# A nanobody against the calponin-homology domain of dystonin

The nanobody covered a patch of the human dystonin calponin-homology domain where a loop rich in hydrophobic residues runs into a cluster of acidic side chains, with a helix alongside. All structures and changes in binding described here came from computation, and none was checked by experiment.

Target sequence: MSAKERLLLWTQQATEGYAGIRCENFTTCWRDGKLFNAIIHKYRPDLIDMNTVAVQSNLANLEHAFYVAEKIGVIRLLDPEDVDVSSPDEKSVITYVSSLYDAFP

Starting nanobody: EVQLVESGGGLVQPGGSLTLSCAASGFTSGIRRAAWYRQAPGKKRELVAFIGGDGITRYMDSVKGRFTISRDNAKNSVYLQMNSLRAEDTAVYYCAAALRGLEGISWGQGTLVTVSS

Computed backbone of the complex, before any changes:
Amino acid sequence: MSAKERLLLWTQQATEGYAGIRCENFTTCWRDGKLFNAIIHKYRPDLIDMNTVAVQSNLANLEHAFYVAEKIGVIRLLDPEDVDVSSPDEKSVITYVSSLYDAFP
Amino acid sequence: EVQLVESGGGLVQPGGSLTLSCAASGFTSGIRRAAWYRQAPGKKRELVAFIGGDGITRYMDSVKGRFTISRDNAKNSVYLQMNSLRAEDTAVYYCAAALRGLEGISWGQGTLVTVSS
């Protein structure tokens, strides 16, 4: 199993049970910012309000996730405007998600 | 099309120094944020250093005090000054940058740094 496949599997397992979330790739599924917030919430439910995430715009969700992740040591490699596009760059998303993986137990 | 080109890698003895450069070519008006990553054989790629749009820097713990990231927007370039090099710093170093006027992150092809006696 490749490193990319292992990271995707981890993401799917971490976000199991979160409503309205599809985790099938490292591109379009990340556009609405819900996956980023769900991962953070899984390991730090004290930092994310998933009720707010469910109703916010894509840009607001992305900004929220990147802001919270920075507080726990994950650099802001991406801006919301880099991800809220029709085809986010896969390598960039993988790199950021790998940083999330490294930040949690 | 914008390309990032790393240079400055090579063979250096433990305790030595190298400066890595990363130049953006093509049509861009600056660098919003940048990072250096490295990947050693058999290991995952890891963040080494980051410089944000506000100029604030961050470093992985093992390189703090030895490495310095900087940026020169007049030259569309990012630098990594590496001092007190150790064998464990041996890796291919990759530049990543978010460029003004472009979406997403641009990546270079990498430059090899070998620290060996």

Residues are numbered sequentially along each chain, not by an antibody scheme. In the starting model, CDR1 faced the acidic cluster: binder R32 formed salt bridges with target D79 and D82, while binder R33 paired with D79 and hydrogen-bonded to the backbone of target R76. Binder L47, F50 and R58 surrounded target I75, and I105 in CDR3 lay against target L77, L78 and S92. From the framework, Y37 and W107 met the target helix around T95, and K44 paired with target D102.

Each candidate was made from the current lead, initially this starting nanobody, and compared with it. All substitutions were in the binder.

## CDR1 and the acidic cluster

R32H, in CDR1, was expected to reduce affinity. Arginine had bridged target D79 and D82, and with histidine the nanobody could not be placed reliably. Histidine is shorter and mostly uncharged at neutral pH, so it was probably a poor partner for those carboxylates.

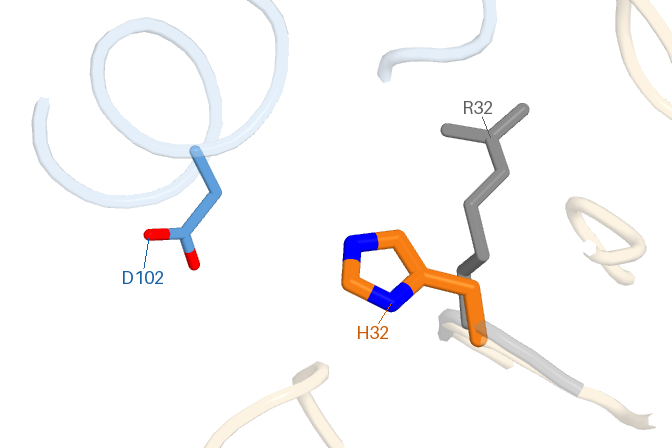
R32H with the old binder laid onto the new pose, showing the old side chain in gray, the new one in orange and target D102 in blue. These views use one predicted model apiece and draw its polar contacts as dashes; the description keeps to bonds found in a majority of the models.

Combining R32P with L102G in CDR3 brought a large expected reduction in affinity. Proline removed the charge that had paired with target D79 and D82, whereas binder L102 had only grazed D82. No dependable pose emerged. Proline restricts a backbone and glycine loosens it, so either loop may also have changed shape, and the two effects could not be separated.

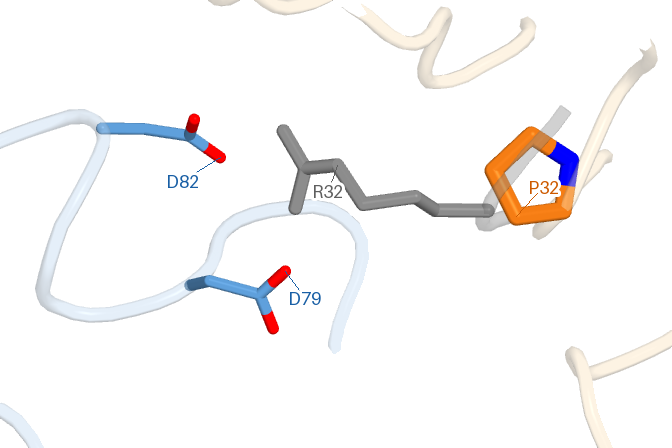
R32P beside target D79 and D82.

R33L together with I105Q was also expected to reduce affinity sharply, and the binding geometry was uncertain. Leucine could not reproduce arginine's salt bridge to target D79 or its hydrogen bond to the R76 backbone. Glutamine put a polar amide where isoleucine had met target L77 and L78. Either mismatch could have contributed.

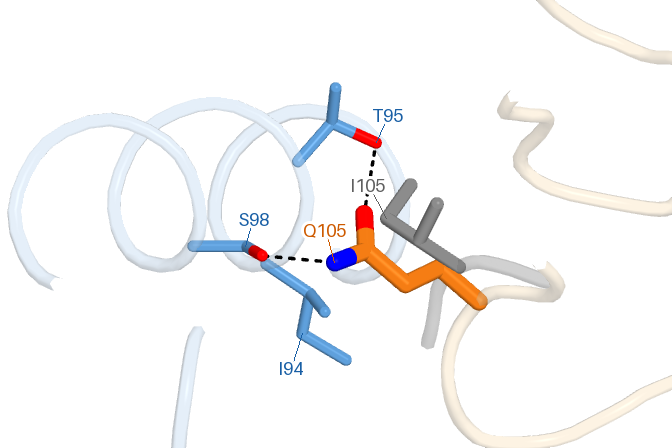
I105Q with the old binder laid onto the new pose, shown with target I94, T95 and S98.

## CDR3 and CDR1 at the center of the site

G104R, in CDR3, was expected to enhance affinity greatly. Glycine's backbone hydrogen bond to target D82 gave way to an arginine side chain resting against target D89. Elsewhere, binder R33 gained packing against target R76 and L77, binder F50 reached L77, and binder Y37 lost contact with target T95. Added surface and a positive charge in acidic surroundings may both have helped. This candidate became the current lead.

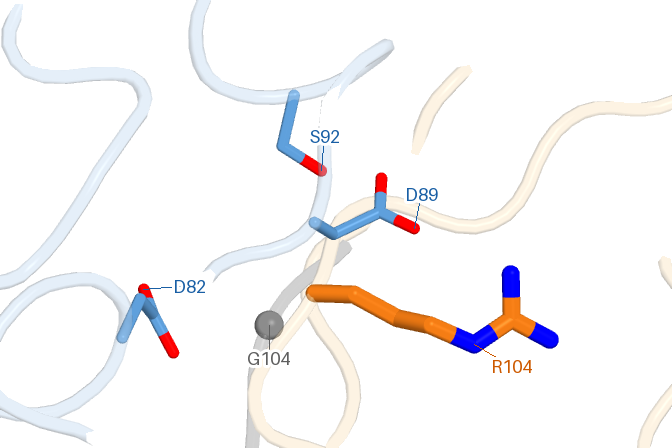
G104R with target D82, D89 and S92.

On that background, R33Y was expected to reduce affinity substantially. Arginine had paired with target D79, bonded to the R76 backbone and lain against R76 and L77, despite the like charge of R76. The tyrosine variant had no trustworthy pose, suggesting that a neutral ring could not stand in for the flexible, charged side chain.

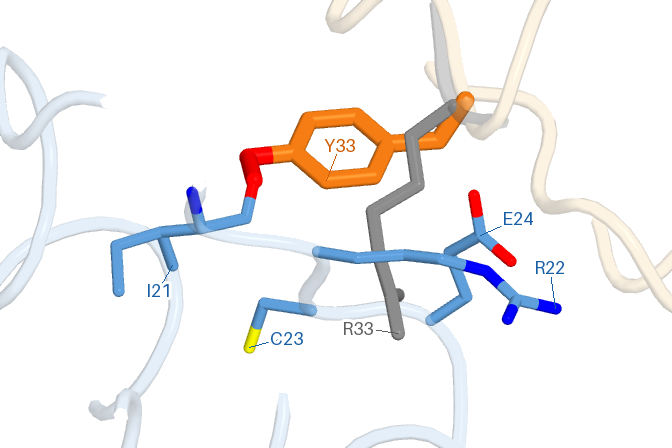
R33Y with the old binder laid onto the new pose, shown with target I21, R22, C23 and E24.

A large reduction in affinity was predicted for I105T. Isoleucine had nestled against target L77, L78 and S92, with its backbone hydrogen-bonded to S92, but the threonine variant could not be positioned with confidence. Threonine keeps the branching while being smaller and more polar, so this single substitution pointed to a need for hydrophobic bulk.

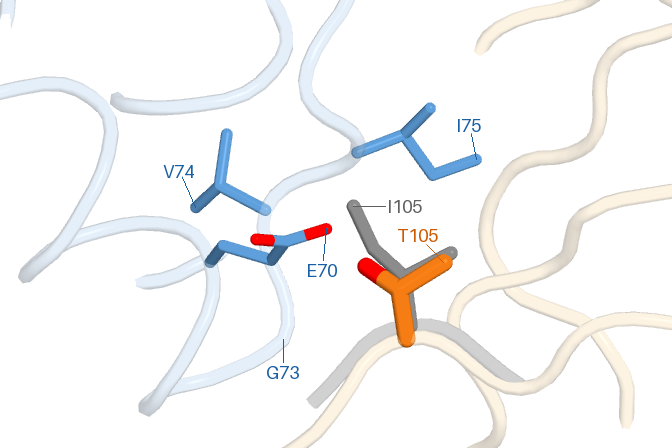
I105T with the old binder laid onto the new pose, shown with target E70, G73, V74 and I75.

T28V in CDR1 and E103H in CDR3 were together expected to enhance affinity. Position 28 had no lasting contact with the target before or after. At 103, glutamate had only brushed target E81, D82 and V85, whereas histidine packed against them and hydrogen-bonded to D82 and the E81 backbone. Removing a negative charge beside these acids was a plausible explanation, although neither substitution was tested alone. Both were carried forward in the current lead.

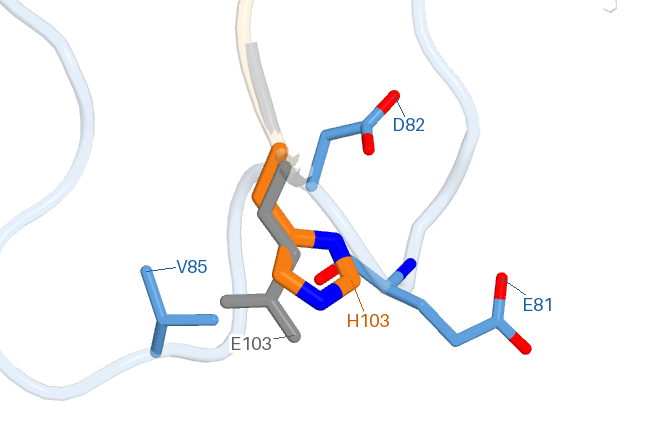
E103H with target E81, D82 and V85.

H103L was expected to reduce affinity. Leucine kept contact with target E81 but lost histidine's hydrogen bonds and its packing against D82 and V85. Binder R58 gained a hydrogen bond to the backbone of target E70, apparently too little to compensate. An aliphatic side chain seemed less suited to this polar edge.

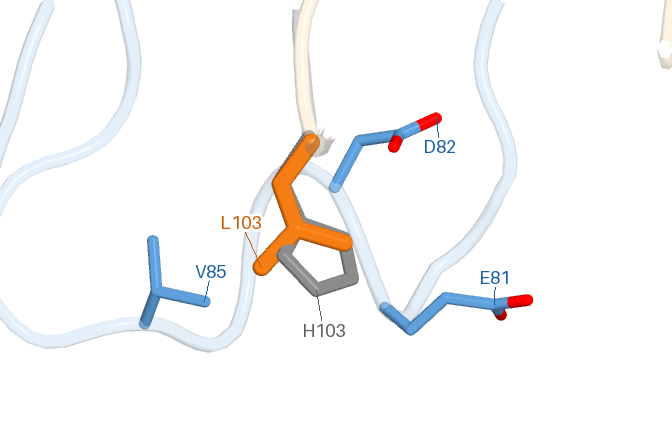
H103L with target E81, D82 and V85.

With I105N, the expected reduction in affinity was large. Asparagine retained the backbone hydrogen bond to target S92 and bonded to the L77 backbone, but isoleucine's packing disappeared. The interface also shifted: binder R32 gained a salt bridge to target E81, and binder R33 moved its hydrogen bond from the backbone of target R76 to that of L77. Binder K44 lost its salt bridge to target D102, and binder H103 its hydrogen bond to target D82. The new polar contacts apparently could not replace hydrophobic burial.

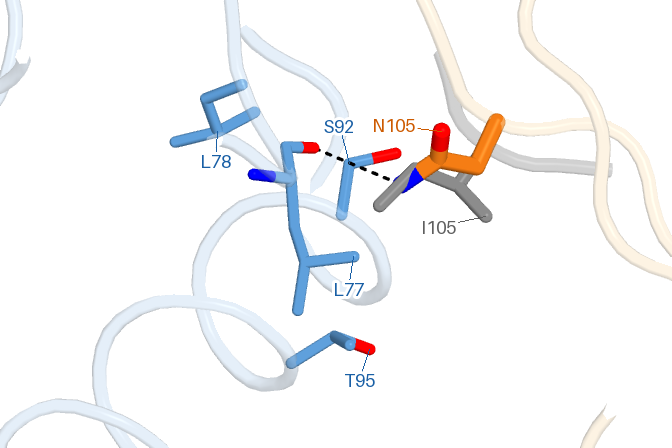
I105N with target L77, L78, S92 and T95.

R104N was expected to reduce affinity as well. Asparagine still lay against target D89, and binder R58 gained packing and a salt bridge with target E70, so the contacts did not explain the result. Arginine's length or its longer-range attraction to the acidic surface may have mattered.

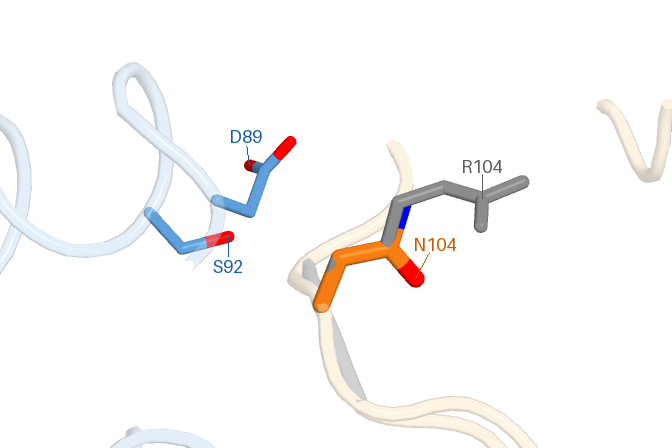
R104N with target D89 and S92.

Predicted affinity was essentially unchanged by H103Y, and histidine stayed. Tyrosine packed against target E81 and D82 without histidine's hydrogen bonds or its contact with V85. Set beside the leucine result, this suggested that a flat ring against the acidic pair could serve even without those bonds.

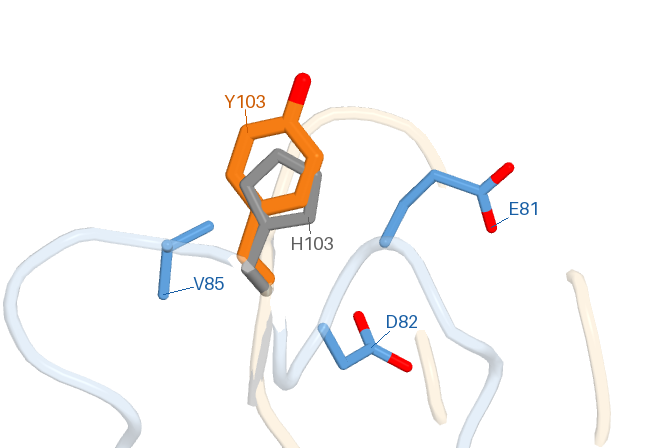
H103Y with target E81, D82 and V85.

R32Y paired with I105Y was expected to reduce affinity severely, and no reliable pose was obtained. The first substitution removed the charge facing target D79 and D82. The second put a bulky, hydroxyl-bearing ring where isoleucine had fitted against target L77, L78 and S92. Their separate costs remained unknown.

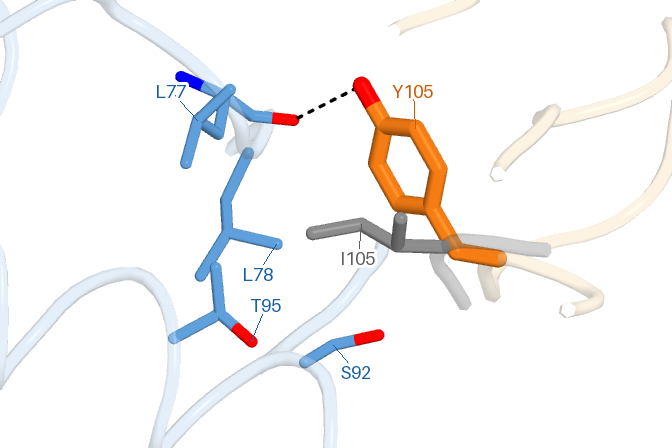
I105Y with target L77, L78, S92 and T95.

## CDR2 and the rim around target I75

R58L, in CDR2, was expected to leave affinity about the same and was not kept. Arginine had rested on target I75, which leucine only skimmed. That contact probably contributed little, perhaps because binder L47 and F50 also covered I75.

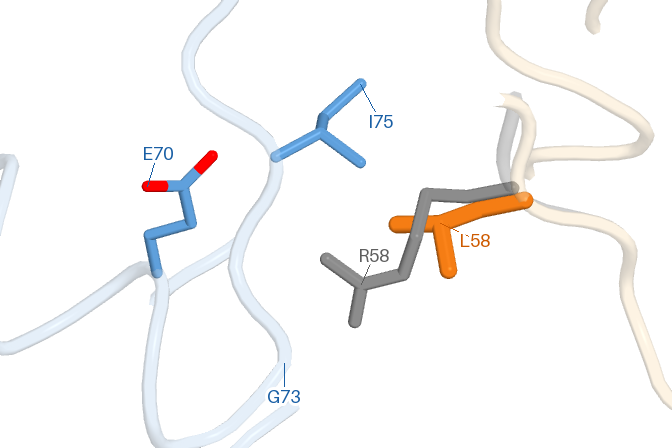
R58L with target E70, G73 and I75.

R58M likewise made no appreciable difference to expected affinity. Methionine preserved the packing against target I75, while binder F50 lost contact with target R76. Position 58 seemed not to need a charge, though the current lead retained arginine.

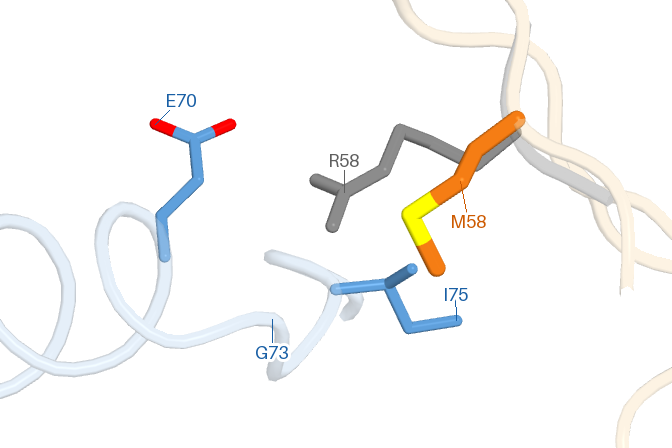
R58M with target E70, G73 and I75.

For I56G, also in CDR2, affinity was expected to hold steady. Neither residue touched the target consistently, which would explain why the side chain was dispensable. Binder R58 picked up a hydrogen bond to the backbone of target E70 without evident benefit, and the substitution was not carried forward.

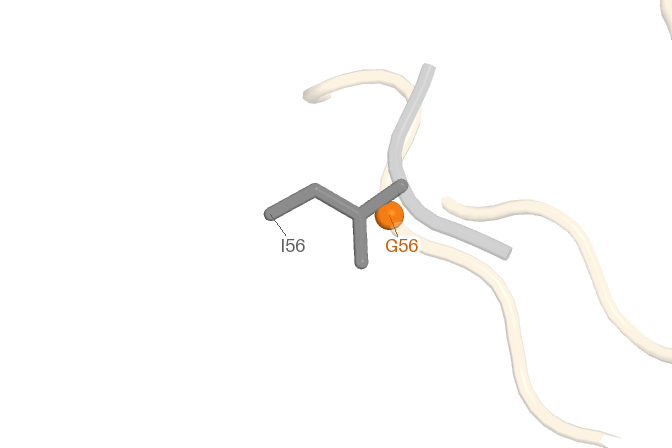
I56G, with no target residue close enough to be drawn.

## Around target D79 and D82

H103R was expected to reduce affinity slightly. Arginine packed against target E81 and D82 but formed no salt bridge, and histidine's hydrogen bonds and V85 contact were lost. Binder Y37 gained contact with target L77. Since tyrosine had touched the same acids at no predicted cost, shape may have counted for more than positive charge here.

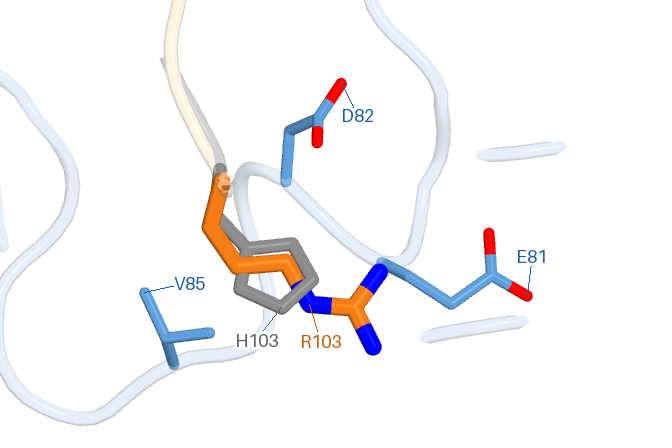
H103R with target E81, D82 and V85.

A98K, near the start of CDR3, was expected to enhance affinity. Alanine had scarcely reached target L77, whereas lysine formed salt bridges with target D79 and D82 and packed against D82. In exchange, binder R32 lost its bridge to D82, and binder F50 and H103 lost contact with target R76 and V85, respectively. A long cationic side chain reaching into the acidic cluster apparently outweighed those losses, and this candidate became the current lead.

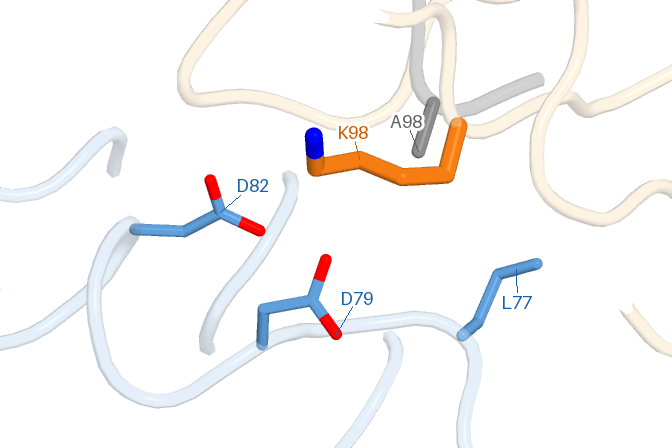
A98K with target L77, D79 and D82.

R33Q combined with the reversion R104G was expected to reduce affinity. Glutamine hydrogen-bonded to target D79 and the backbones of R76 and L77, and packed against L77, but could not form arginine's salt bridge. Glycine traded the contact with target D89 for a backbone hydrogen bond to D82. Binder K98 now touched D79 without a salt bridge and binder H103 let go of D82, although F50 and R58 gained packing on the target loop. Losing positive charge was a likely cause, but it could not be assigned to either substitution alone.

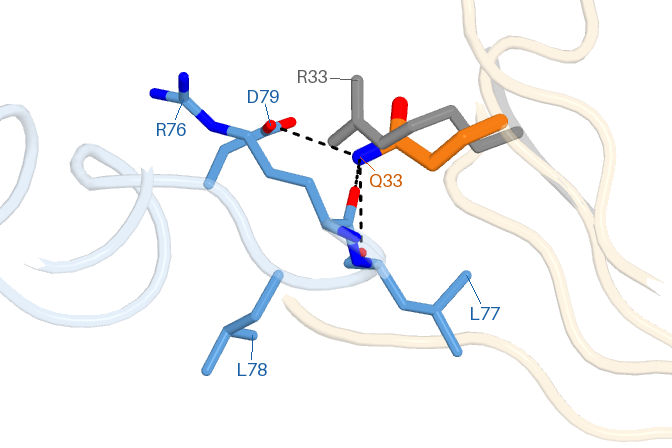
R33Q with target R76, L77, L78 and D79.

## The whole interface

The best design overall carried T28V, A98K, E103H and G104R. It was expected to have much higher affinity than the starting nanobody, and its interface was modelled with confidence.

Final sequence: EVQLVESGGGLVQPGGSLTLSCAASGFVSGIRRAAWYRQAPGKKRELVAFIGGDGITRYMDSVKGRFTISRDNAKNSVYLQMNSLRAEDTAVYYCAAKLRGLHRISWGQGTLVTVSS

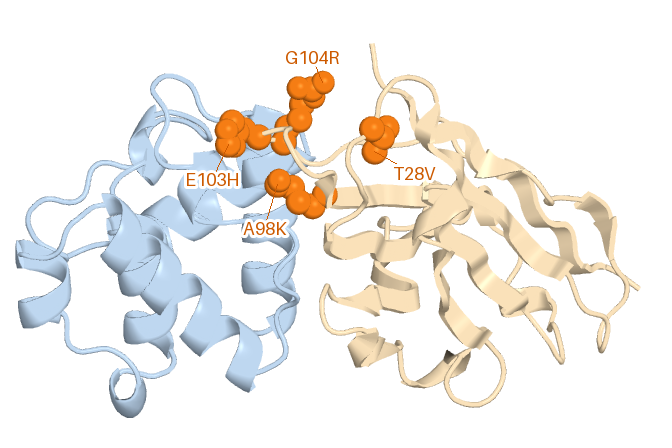
The final complex, with the target in pale blue, the binder in pale orange and the side chains that differ from the start as orange spheres.

The predictions favored a hydrophobic center bordered by positive charge. At the center, binder I105 lay against target L77, L78, S92 and T95. Around it, they favored arginines at binder positions 32 and 33 facing target D79, lysine at 98 bridging target D79 and D82, and arginine at 104 against target D89. Binder position 103 did best with a ring, histidine or tyrosine, against target E81 and D82.

Binder Y37, L47, F50 and W107 supplied further packing and K44 a salt bridge, but these were never varied. Binder positions 56 and 58 tolerated the substitutions tried. The predictions argued against removing the positive charges at 32, 33 or 104, against leucine at 103, and strongly against a polar side chain in place of I105, even one that made a new hydrogen bond.